# An antibody Fv against holo-[acyl-carrier-protein] synthase

The target is holo-[acyl-carrier-protein] synthase: MKVIGIGIDVVEVDRIKSSVEEFSERFLNRVFTKSEQEYCHKQKMPELHLAARFAAKEAVAKAFGTGIGTELGWLDMEILRKESGEPEVQLRGDAKEYARQRRVKQIMVSLTHAKQYAAANAVILGT

The starting Fv, numbered sequentially along each chain, is: VH: EVQLQQSGPELVKPGASVKISCKASGYTFTKSTMNWVKQSPEKSLEWIGEMFIKLLVTTYNQNFKAKATLTVDQSSSTAYMQLKSLTSEDSAVYYCARDTNLDVSDDVFRLDVWGTGTTVTVSS VL: DIQMTQSPASLSASVGATVTITCRTSENVGNNLAWYQQRQGKSPQLLVYAASILADGVPSRFSGSGSGTQYSLKINSLQSEDVARYYCQHDSPNTVTFGGGTQLEIK

Folding the sequences together gives this model.
Amino acid sequence: MKVIGIGIDVVEVDRIKSSVEEFSERFLNRVFTKSEQEYCHKQKMPELHLAARFAAKEAVAKAFGTGIGTELGWLDMEILRKESGEPEVQLRGDAKEYARQRRVKQIMVSLTHAKQYAAANAVILGT
Amino acid sequence: EVQLQQSGPELVKPGASVKISCKASGYTFTKSTMNWVKQSPEKSLEWIGEMFIKLLVTTYNQNFKAKATLTVDQSSSTAYMQLKSLTSEDSAVYYCARDTNLDVSDDVFRLDVWGTGTTVTVSS
Amino acid sequence: DIQMTQSPASLSASVGATVTITCRTSENVGNNLAWYQQRQGKSPQLLVYAASILADGVPSRFSGSGSGTQYSLKINSLQSEDVARYYCQHDSPNTVTFGGGTQLEIK
């Protein structure tokens, strides 16, 4: 088991908030799964949790070294919560196949937010 | 006046890459998305992808995600599309087109301003 | 995938006539439907969005209607400058799709 890559991302919460205000459901539906949207909108300040997931998806893509696009789409990544409350990344579609081709065994993420910023990191482990 | 000015015609060889520019003026560039559309010689229109400018969020038509790369330079209000591994099937007119929600209540996609178009011809 | 069928593929009508172009979808698209006009040698221009709302500067002889799976663009009092190719378009979370187009000619 070896580290395939590491990624980090920081995003300004106000940029997420303004994109939601300007494009509403269209922005949300292009970036976040329905489950992610439902979870975040149950929180007191949904924009903090949306920003954290945005940063998490960016961090995962950076850890792969590809960015979000051809191999990893926004909706091919889902940031879930385990029963313990720990964050978990689920890959779907083309992203899941790409991870298999890269011999990925585990993707680990951590998320945090403050008033102005959200951040995430990702570590990809494989063979 | 809102305008999208595209770079001029391109004549390129198979296997090469091309980068098309789209310079925006007359509006707040970051409050928009920039879309790219291919028009074939048969006049069909295909959406290539969209860039949400503020966050640099890209979404691609599945058929183009291996072909096209969308970027922007916010400081110059210019959007770019790079097409790679060109074949004769990529010969077309390419348009940039913006979506902007000037009315926050309607959340309805519309391409209200289109660029001048860029003809790409892939030759042997 | 939402399929779009635009009809007719071409039509010819006299100045002053009323013409109707239709766009059918395989699924309900609500008001996520727009219409574009492309005159020969020009870029497309927005005519109608949200199924029925005229874009700024579009003559009132154009109108959009429809809901669910069937939508129409109507041109009353056809003018010679209305010779163009017309497209419907819808969007969904993952894609934007155009109709096949309708070529409108005079006479």
């Amino acid at each position: 088991m070896k580290v395939i890559g590491i990624g980090i991302d920081v995003v300004e919460v106000d940029r997420i908030k303004s994109s939601v205000e300007e494009f509403s459901e269209r922005f949300l539906n292009r970036v976040f799964t329905k489950s992610e949207q439902e979870y975040c909108h149950k929180q007191k300040m949904p924009e903090l949790h949306l920003a954290a997931r945005f940063a998490a998806k960016e961090a995962v893509a950076k850890a792969f070294g590809t960015g979000i696009g051809t191999e990893l789409g926004w909706l091919d990544m889902e940031i879930l919560r385990k029963e313990s409350g720990e964050p978990e990344v689920q890959l779907r579609g083309d992203a899941k196949e790409y991870a298999r081709q890269r011999r990925v065994k585990q993707i680990m993420v951590s998320l945090t937010h403050a008033k102005q910023y959200a951040a995430a990191n990702a570590v990809i482990l494989g063979t | 006046e809102v305008q999208l000015q595209q770079s001029g015609p391109e004549l390129v060889k198979p296997g090469a890459s091309v980068k098309i520019s789209c310079k925006a003026s007359g509006y707040t560039f970051t409050k928009s998305t920039m879309n790219w559309v291919k028009q074939s010689p048969e006049k069909s229109l295909e959406w290539i992808g969209e860039m949400f400018i503020k966050l640099l969020v890209t979404t691609y038509n599945q058929n183009f995600k291996a072909k096209a790369t969308l970027t922007v330079d916010q400081s110059s209000s210019t959007a770019y599309m790079q097409l790679k591994s060109l074949t004769s099937e990529d010969s077309a007119v390419y348009y940039c087109a913006r979506d902007t929600n000037l009315d926050v209540s309607d959340d309805v996609f519309r391409l209200d301003v289109w660029g001048t178009g860029t003809t790409v011809t892939v030759s042997s | 995938d939402i399929q779009m069928t635009q009809s007719p593929a071409s039509l010819s009508a006299s100045v002053g006539a009323t013409v109707t172009i239709t766009c059918r979808t395989s699924e309900n698209v609500g008001n996520n439907l727009a219409w574009y006009q492309q005159r020969q040698g020009k870029s497309p221009q927005l005519l109608v969005y949200a199924a029925s709302i005229l874009a700024d500067g579009v003559p009132s002889r154009f109108s959009g209607s429809g809901s669910g799976t069937q939508y129409s663009l109507k041109i009353n009092s056809l003018q010679s400058e209305d010779v163009a190719r017309y497209y419907c378009q819808h969007d969904s979370p993952n894609t934007v799709t155009f109709g096949g187009g309708t070529q409108l000619e005079i006479k």

All structures here are computer models of the complex, and all binding outcomes are predictions rather than measurements.

## The surface around CDR-H2

The first candidate changes heavy serine 32 to alanine and heavy phenylalanine 52 to arginine. It ranks far lower than the starting design, which remains the current lead. Ser32 only grazes target Phe23, whereas Phe52 nestles among target Phe23, Arg26, Phe27 and Arg30. The altered Fv cannot be placed reliably on the target. Trading an aromatic ring for a positive charge beside these arginines is the likelier cause, though the paired changes leave that unproven.

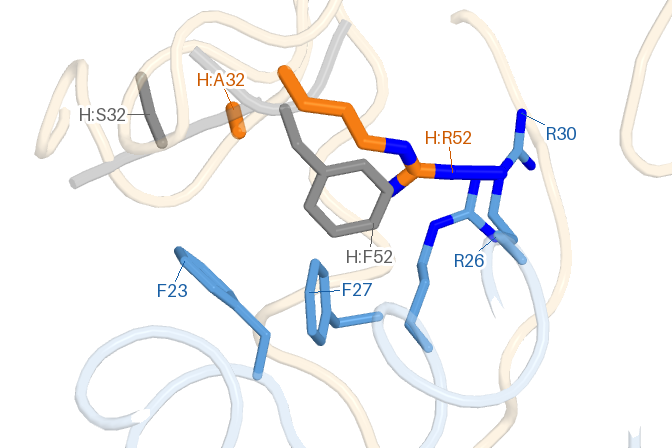
Heavy phenylalanine 52 to arginine and serine 32 to alanine near target Phe23, Arg26, Phe27 and Arg30, with old side chains gray, new ones orange and target residues blue. These views use one predicted model apiece and draw its polar contacts as dashes; some don't hold up in repeat predictions, and the text doesn't count them.

Changing heavy phenylalanine 52 to aspartate is predicted to impair binding severely. Aspartate could complement the target's arginines, yet no dependable binding arrangement emerges. This position probably needs a broad nonpolar surface against the target's phenylalanines, which neither charged replacement supplies.

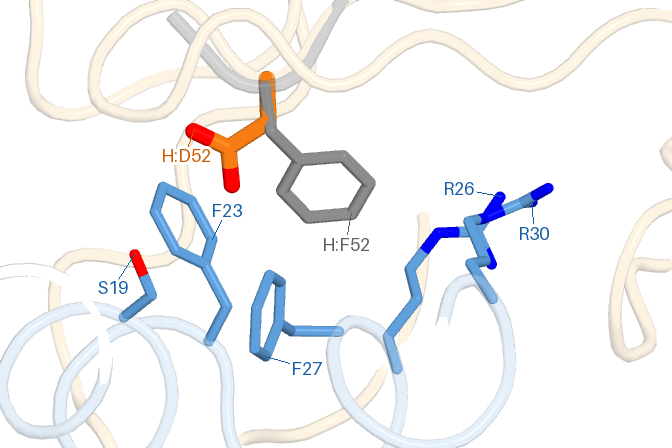
Heavy phenylalanine 52 to aspartate, with target Phe23, Arg26, Phe27 and Arg30.

With heavy glutamate 50 changed to tyrosine, the modelled interaction gets much weaker. Glu50 forms salt bridges with target Arg26 and Arg30, while the tyrosine version has no well-defined complex. A bulky, neutral ring appears to be a poor substitute for the carboxylate.

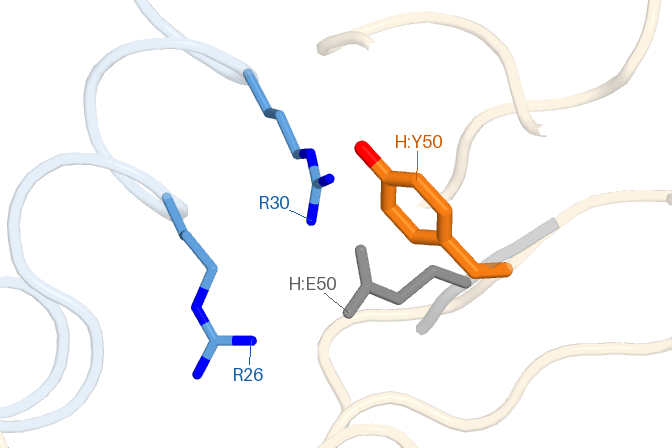
Heavy glutamate 50 to tyrosine beside target Arg26 and Arg30.

The next candidate combines heavy threonine 33 to tryptophan, in CDR-H1, with light aspartate 91 to isoleucine, in CDR-L3. It ranks far lower. Originally Thr33 rests against target Phe23 and Asp91 pairs with target Arg30; afterwards the Fv's placement is uncertain. Crowding by tryptophan, loss of the charge pair or both could be responsible.

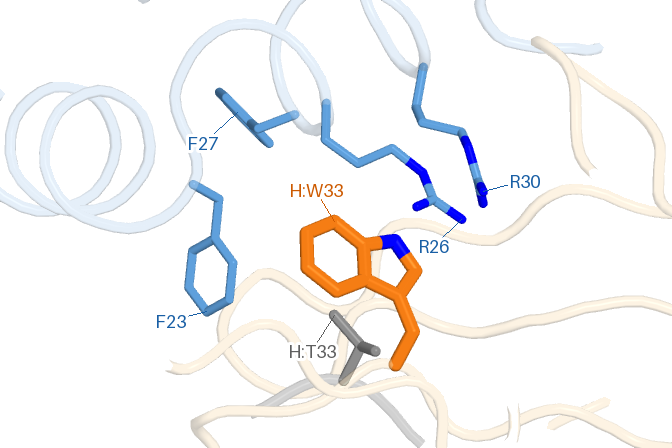
Heavy threonine 33 to tryptophan, with target Phe23, Arg26, Phe27 and Arg30.

Heavy leucine 55 to tyrosine greatly weakens the modelled interaction. Leu55 sits against target Arg15, Ile16, Phe27 and Phe54, a largely nonpolar site. Tyrosine yields no reliable complex, perhaps because its longer, rigid ring and polar tip do not fit. The starting design is still the current lead.

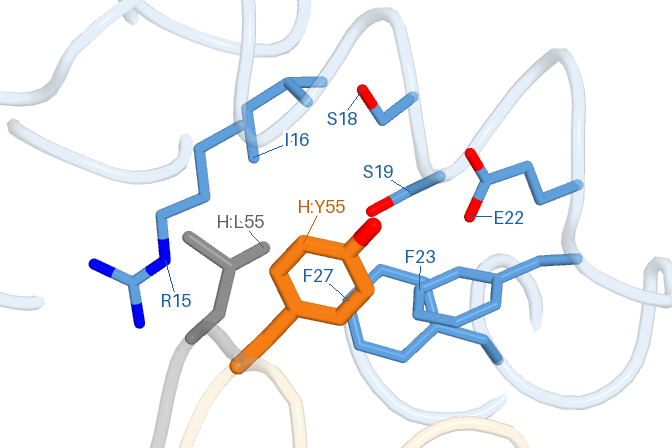
Heavy leucine 55 to tyrosine, with target residues including Arg15, Ile16 and Phe27.

## CDR-L3 beside target Arg30

Changing light serine 92 to isoleucine leaves predicted binding about the same, and the change is not kept. Serine makes only glancing contact with target Arg30, and isoleucine has no consistent partner, so the added nonpolar surface seems to go unused.

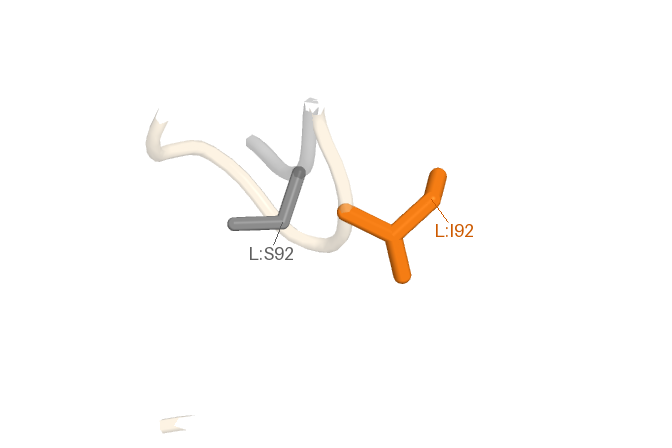
Light serine 92 to isoleucine, with no target residue near enough to be drawn.

A candidate with light valine 96 changed to tyrosine ranks level with the current lead and is set aside. Valine hardly reaches target Arg30, whereas tyrosine lies against it and forms a hydrogen bond. The contacts do not explain why this brings no gain.

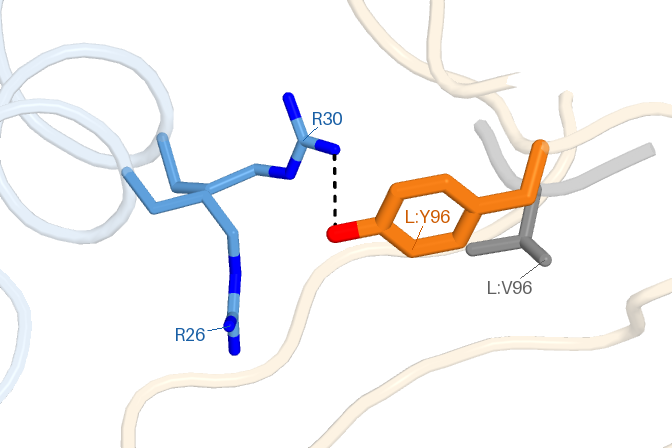
Light valine 96 to tyrosine near target Arg26 and Arg30.

## The heavy-chain loops along target Arg15 to Arg30

Heavy asparagine 101 to lysine, in CDR-H3, makes little difference to the modelled interaction and is not retained. Asparagine brushes target Glu22 and Phe23. Lysine brings its positive charge near target Arg26, but any repulsion seems tolerable, perhaps because a flexible side chain at the rim can move away.

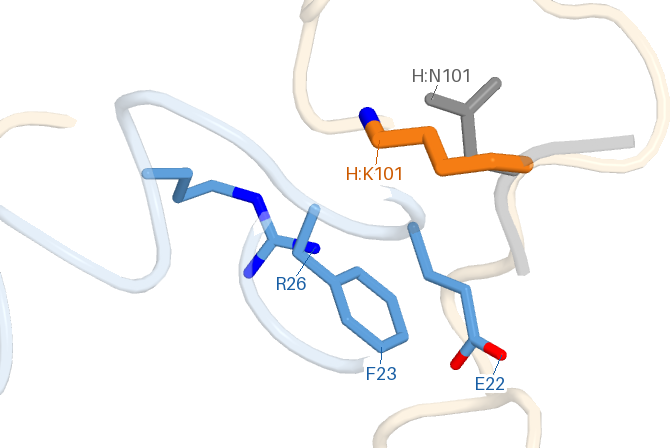
Heavy asparagine 101 to lysine, with target Glu22, Phe23 and Arg26.

In the same loop, heavy aspartate 107 to asparagine is predicted to improve binding, and this candidate becomes the current lead. Aspartate leans on target Ser24, while asparagine only skims target Glu22, Phe23 and Ser24. With no new bond evident, the benefit may come from removing a negative charge near target Glu22 and Glu25.

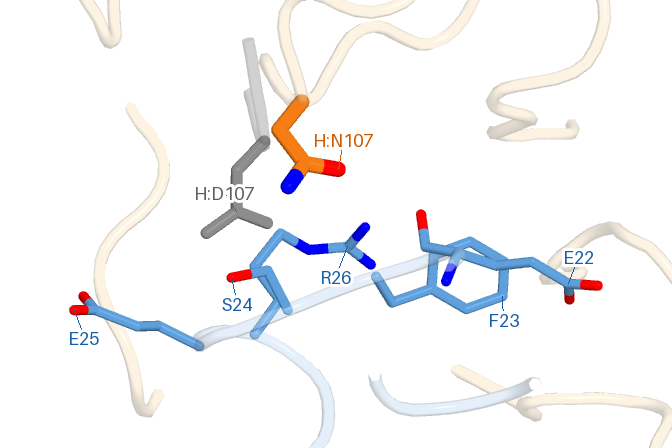
Heavy aspartate 107 to asparagine beside target Glu22, Phe23, Ser24, Glu25 and Arg26.

When heavy glutamate 50 is changed to arginine, the candidate ranks far lower. The salt bridges to target Arg26 and Arg30 are no longer possible, and the model finds no convincing placement. Like the tyrosine result, this suggests that the position needs its negative charge; arginine would add repulsion as well.

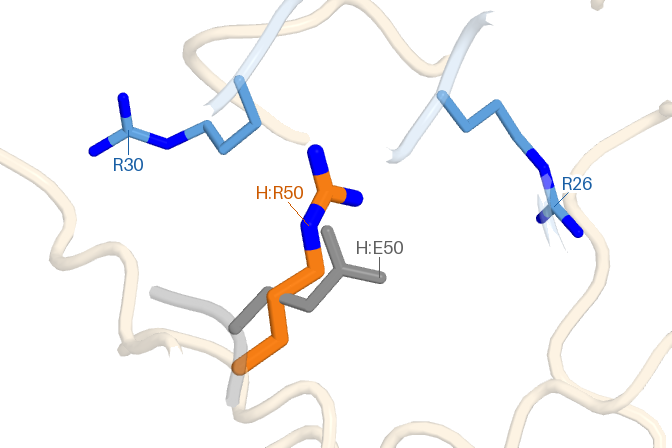
Heavy glutamate 50 to arginine, with target Arg26 and Arg30.

The modelled interaction gets stronger with heavy lysine 54 changed to arginine, in CDR-H2, and the change joins Asn107 in the current lead. Lysine hydrogen-bonds to target Ser18 and forms a salt bridge with target Glu22. Arginine keeps that bridge, lies against target Arg15 and Ser18, and makes a backbone hydrogen bond with Arg15. Its broad guanidinium group plausibly covers more of the helix while preserving the charge pair.

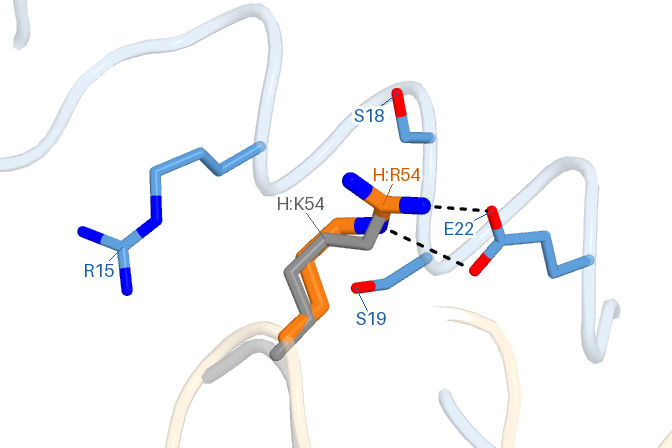
Heavy lysine 54 to arginine, with target Arg15, Ser18, Ser19 and Glu22.

Together, heavy serine 32 to leucine and heavy glutamate 50 to aspartate are predicted to impair binding greatly. Leucine, like serine, scarcely meets target Phe23. Asp50 keeps the salt bridge to target Arg30 but loses the one to Arg26. Heavy Arg54 also loses its close fit against target Ser18, and light Ser92 its backbone hydrogen bond with Arg30. Aspartate may be too short to serve both arginines, although a cost from Leu32 cannot be excluded.

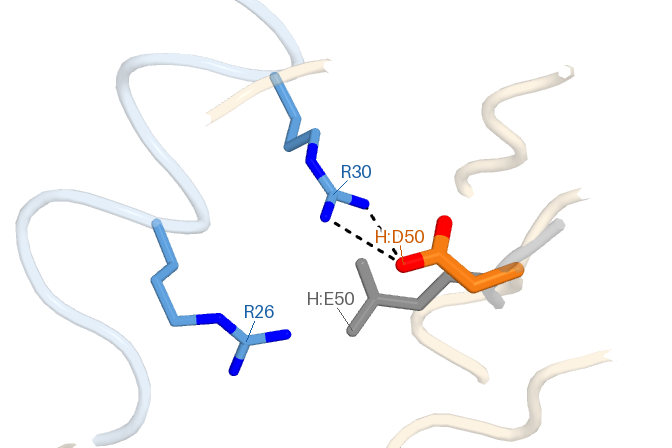
Heavy glutamate 50 to aspartate near target Arg26 and Arg30.

## CDR-H3 over target Arg26

Heavy phenylalanine 109 to tyrosine leaves the ranking essentially unchanged, so phenylalanine stays. Both rings lie against target Arg26, and the added hydroxyl finds no partner on the target.

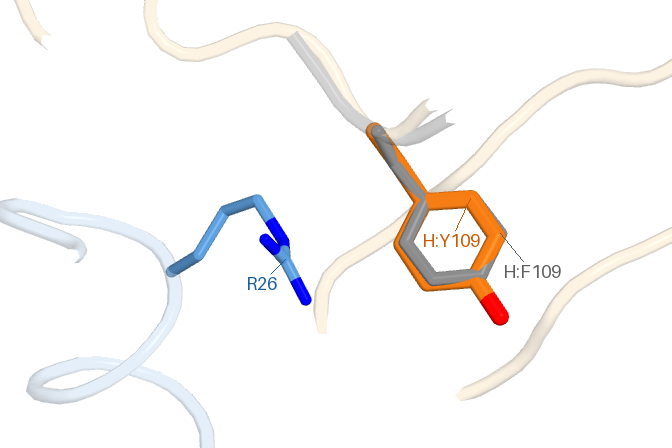
Heavy phenylalanine 109 to tyrosine beside target Arg26.

Changing both heavy aspartate 99 and heavy aspartate 106 to leucine strengthens the modelled interaction, and both changes enter the current lead. Position 99 trades its salt bridge with target Arg26 for nonpolar contact with the same residue. Position 106 has no lasting target contact in either form. Heavy Phe109 now also rests on target Glu22 and Phe23, while heavy framework Lys65 loses its backbone hydrogen bond with target Thr70 and its salt bridge with target Asp94. A less charged loop may settle more closely on the target, but neither leucine can be credited alone.

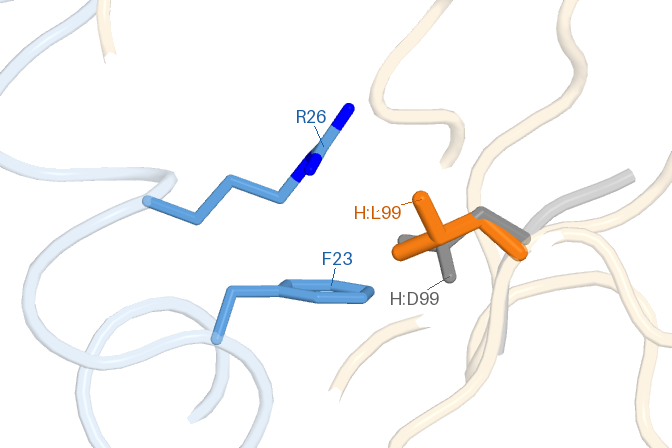
Heavy aspartate 99 to leucine, with target Phe23 and Arg26.

Heavy phenylalanine 109 to tyrosine, now in the leucine-bearing loop, ranks about the same as the current lead and is not adopted. Phenylalanine covers target Glu22, Phe23 and Arg26. Tyrosine keeps Phe23 and hydrogen-bonds to its backbone, but gives up close contact with the others. Heavy Lys65 also regains its bonds to target Thr70 and Asp94. These gains and losses may roughly cancel.

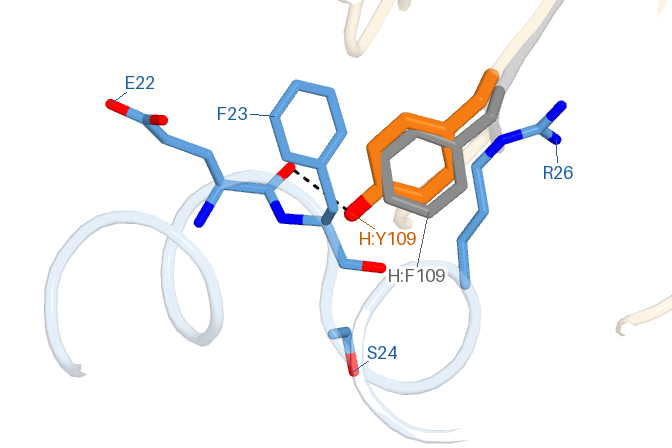
Heavy phenylalanine 109 to tyrosine, with target Glu22, Phe23, Ser24 and Arg26.

## CDR-L3 and CDR-H1 contacts

Predicted binding holds steady when light asparagine 94 is changed to threonine, and the current lead stands. Asparagine lightly touches target Arg30 and Leu75; threonine makes a backbone hydrogen bond with Arg30. Heavy Lys65 recovers its salt bridge with target Asp94, but light Asp91 loses its bridge to Arg30, so the contacts seem merely redistributed.

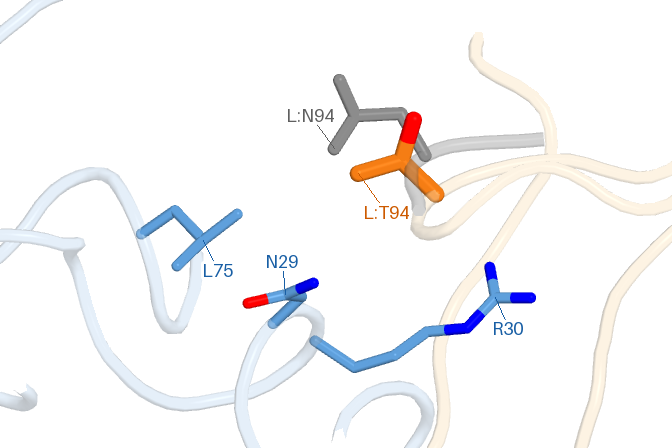
Light asparagine 94 to threonine, with target Asn29, Arg30 and Leu75.

Heavy threonine 33 to alanine has no clear effect on the modelled interaction and is not carried forward. Alanine still meets target Phe23, suggesting that a small side chain suffices. Elsewhere, heavy Thr58 gains a backbone hydrogen bond with target Trp74, and heavy Gln62 and Lys65 engage target Asp94, without lifting the ranking.

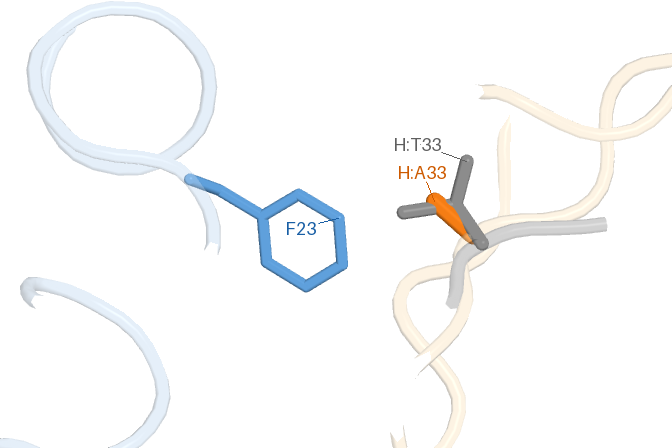
Heavy threonine 33 to alanine beside target Phe23.

## The resulting design

The best design carries four heavy-chain changes: lysine 54 to arginine, aspartate 99 to leucine, aspartate 106 to leucine and aspartate 107 to asparagine. It ranks far higher than the starting design, and its interface is modelled with confidence.

Its sequence is: VH: EVQLQQSGPELVKPGASVKISCKASGYTFTKSTMNWVKQSPEKSLEWIGEMFIRLLVTTYNQNFKAKATLTVDQSSSTAYMQLKSLTSEDSAVYYCARLTNLDVSLNVFRLDVWGTGTTVTVSS VL: DIQMTQSPASLSASVGATVTITCRTSENVGNNLAWYQQRQGKSPQLLVYAASILADGVPSRFSGSGSGTQYSLKINSLQSEDVARYYCQHDSPNTVTFGGGTQLEIK

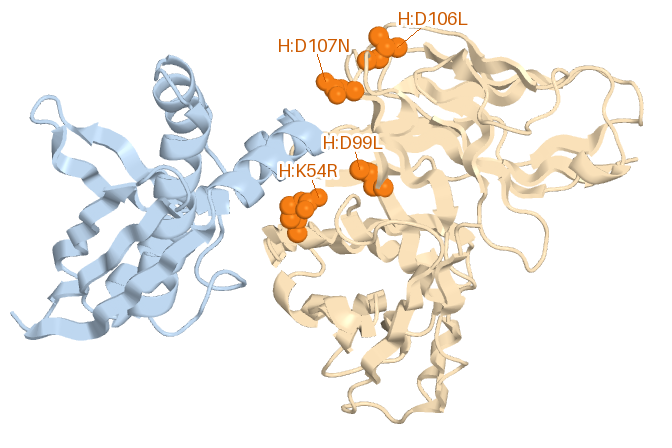
The whole final complex, with the target pale blue, the binder pale orange and side chains that differ from the start as orange spheres.

## What the target wants from a binder

The predictions favor an interface built around CDR-H2. Heavy Phe52 supplies an aromatic ring among target Phe23, Arg26, Phe27 and Arg30, and heavy Leu55 fits against target Ile16, Phe27 and Phe54. Heavy Val57, never varied, extends this nonpolar contact to target Val31 and Trp74. Heavy position 50 appears to need glutamate to reach both Arg26 and Arg30, with light Asp91 pairing alongside it. At heavy position 54, arginine is preferred to lysine beside target Glu22.

In CDR-H3, the models favor fewer negative charges: asparagine at heavy position 107 and leucines at 99 and 106, the latter tested only together. Heavy position 109 accepts phenylalanine or tyrosine, and heavy position 33 accepts threonine or alanine.

The predictions argue against a charge at heavy position 52, tyrosine at heavy 55, and tyrosine or arginine at heavy 50. Aspartate at heavy 50, tryptophan at heavy 33 and isoleucine at light 91 are also suspect, though each is tested only with another change. Extra hydrogen bonds from CDR-L3 or the heavy framework bring no clear predicted gain, so preserving the central fit and charge pairing comes first.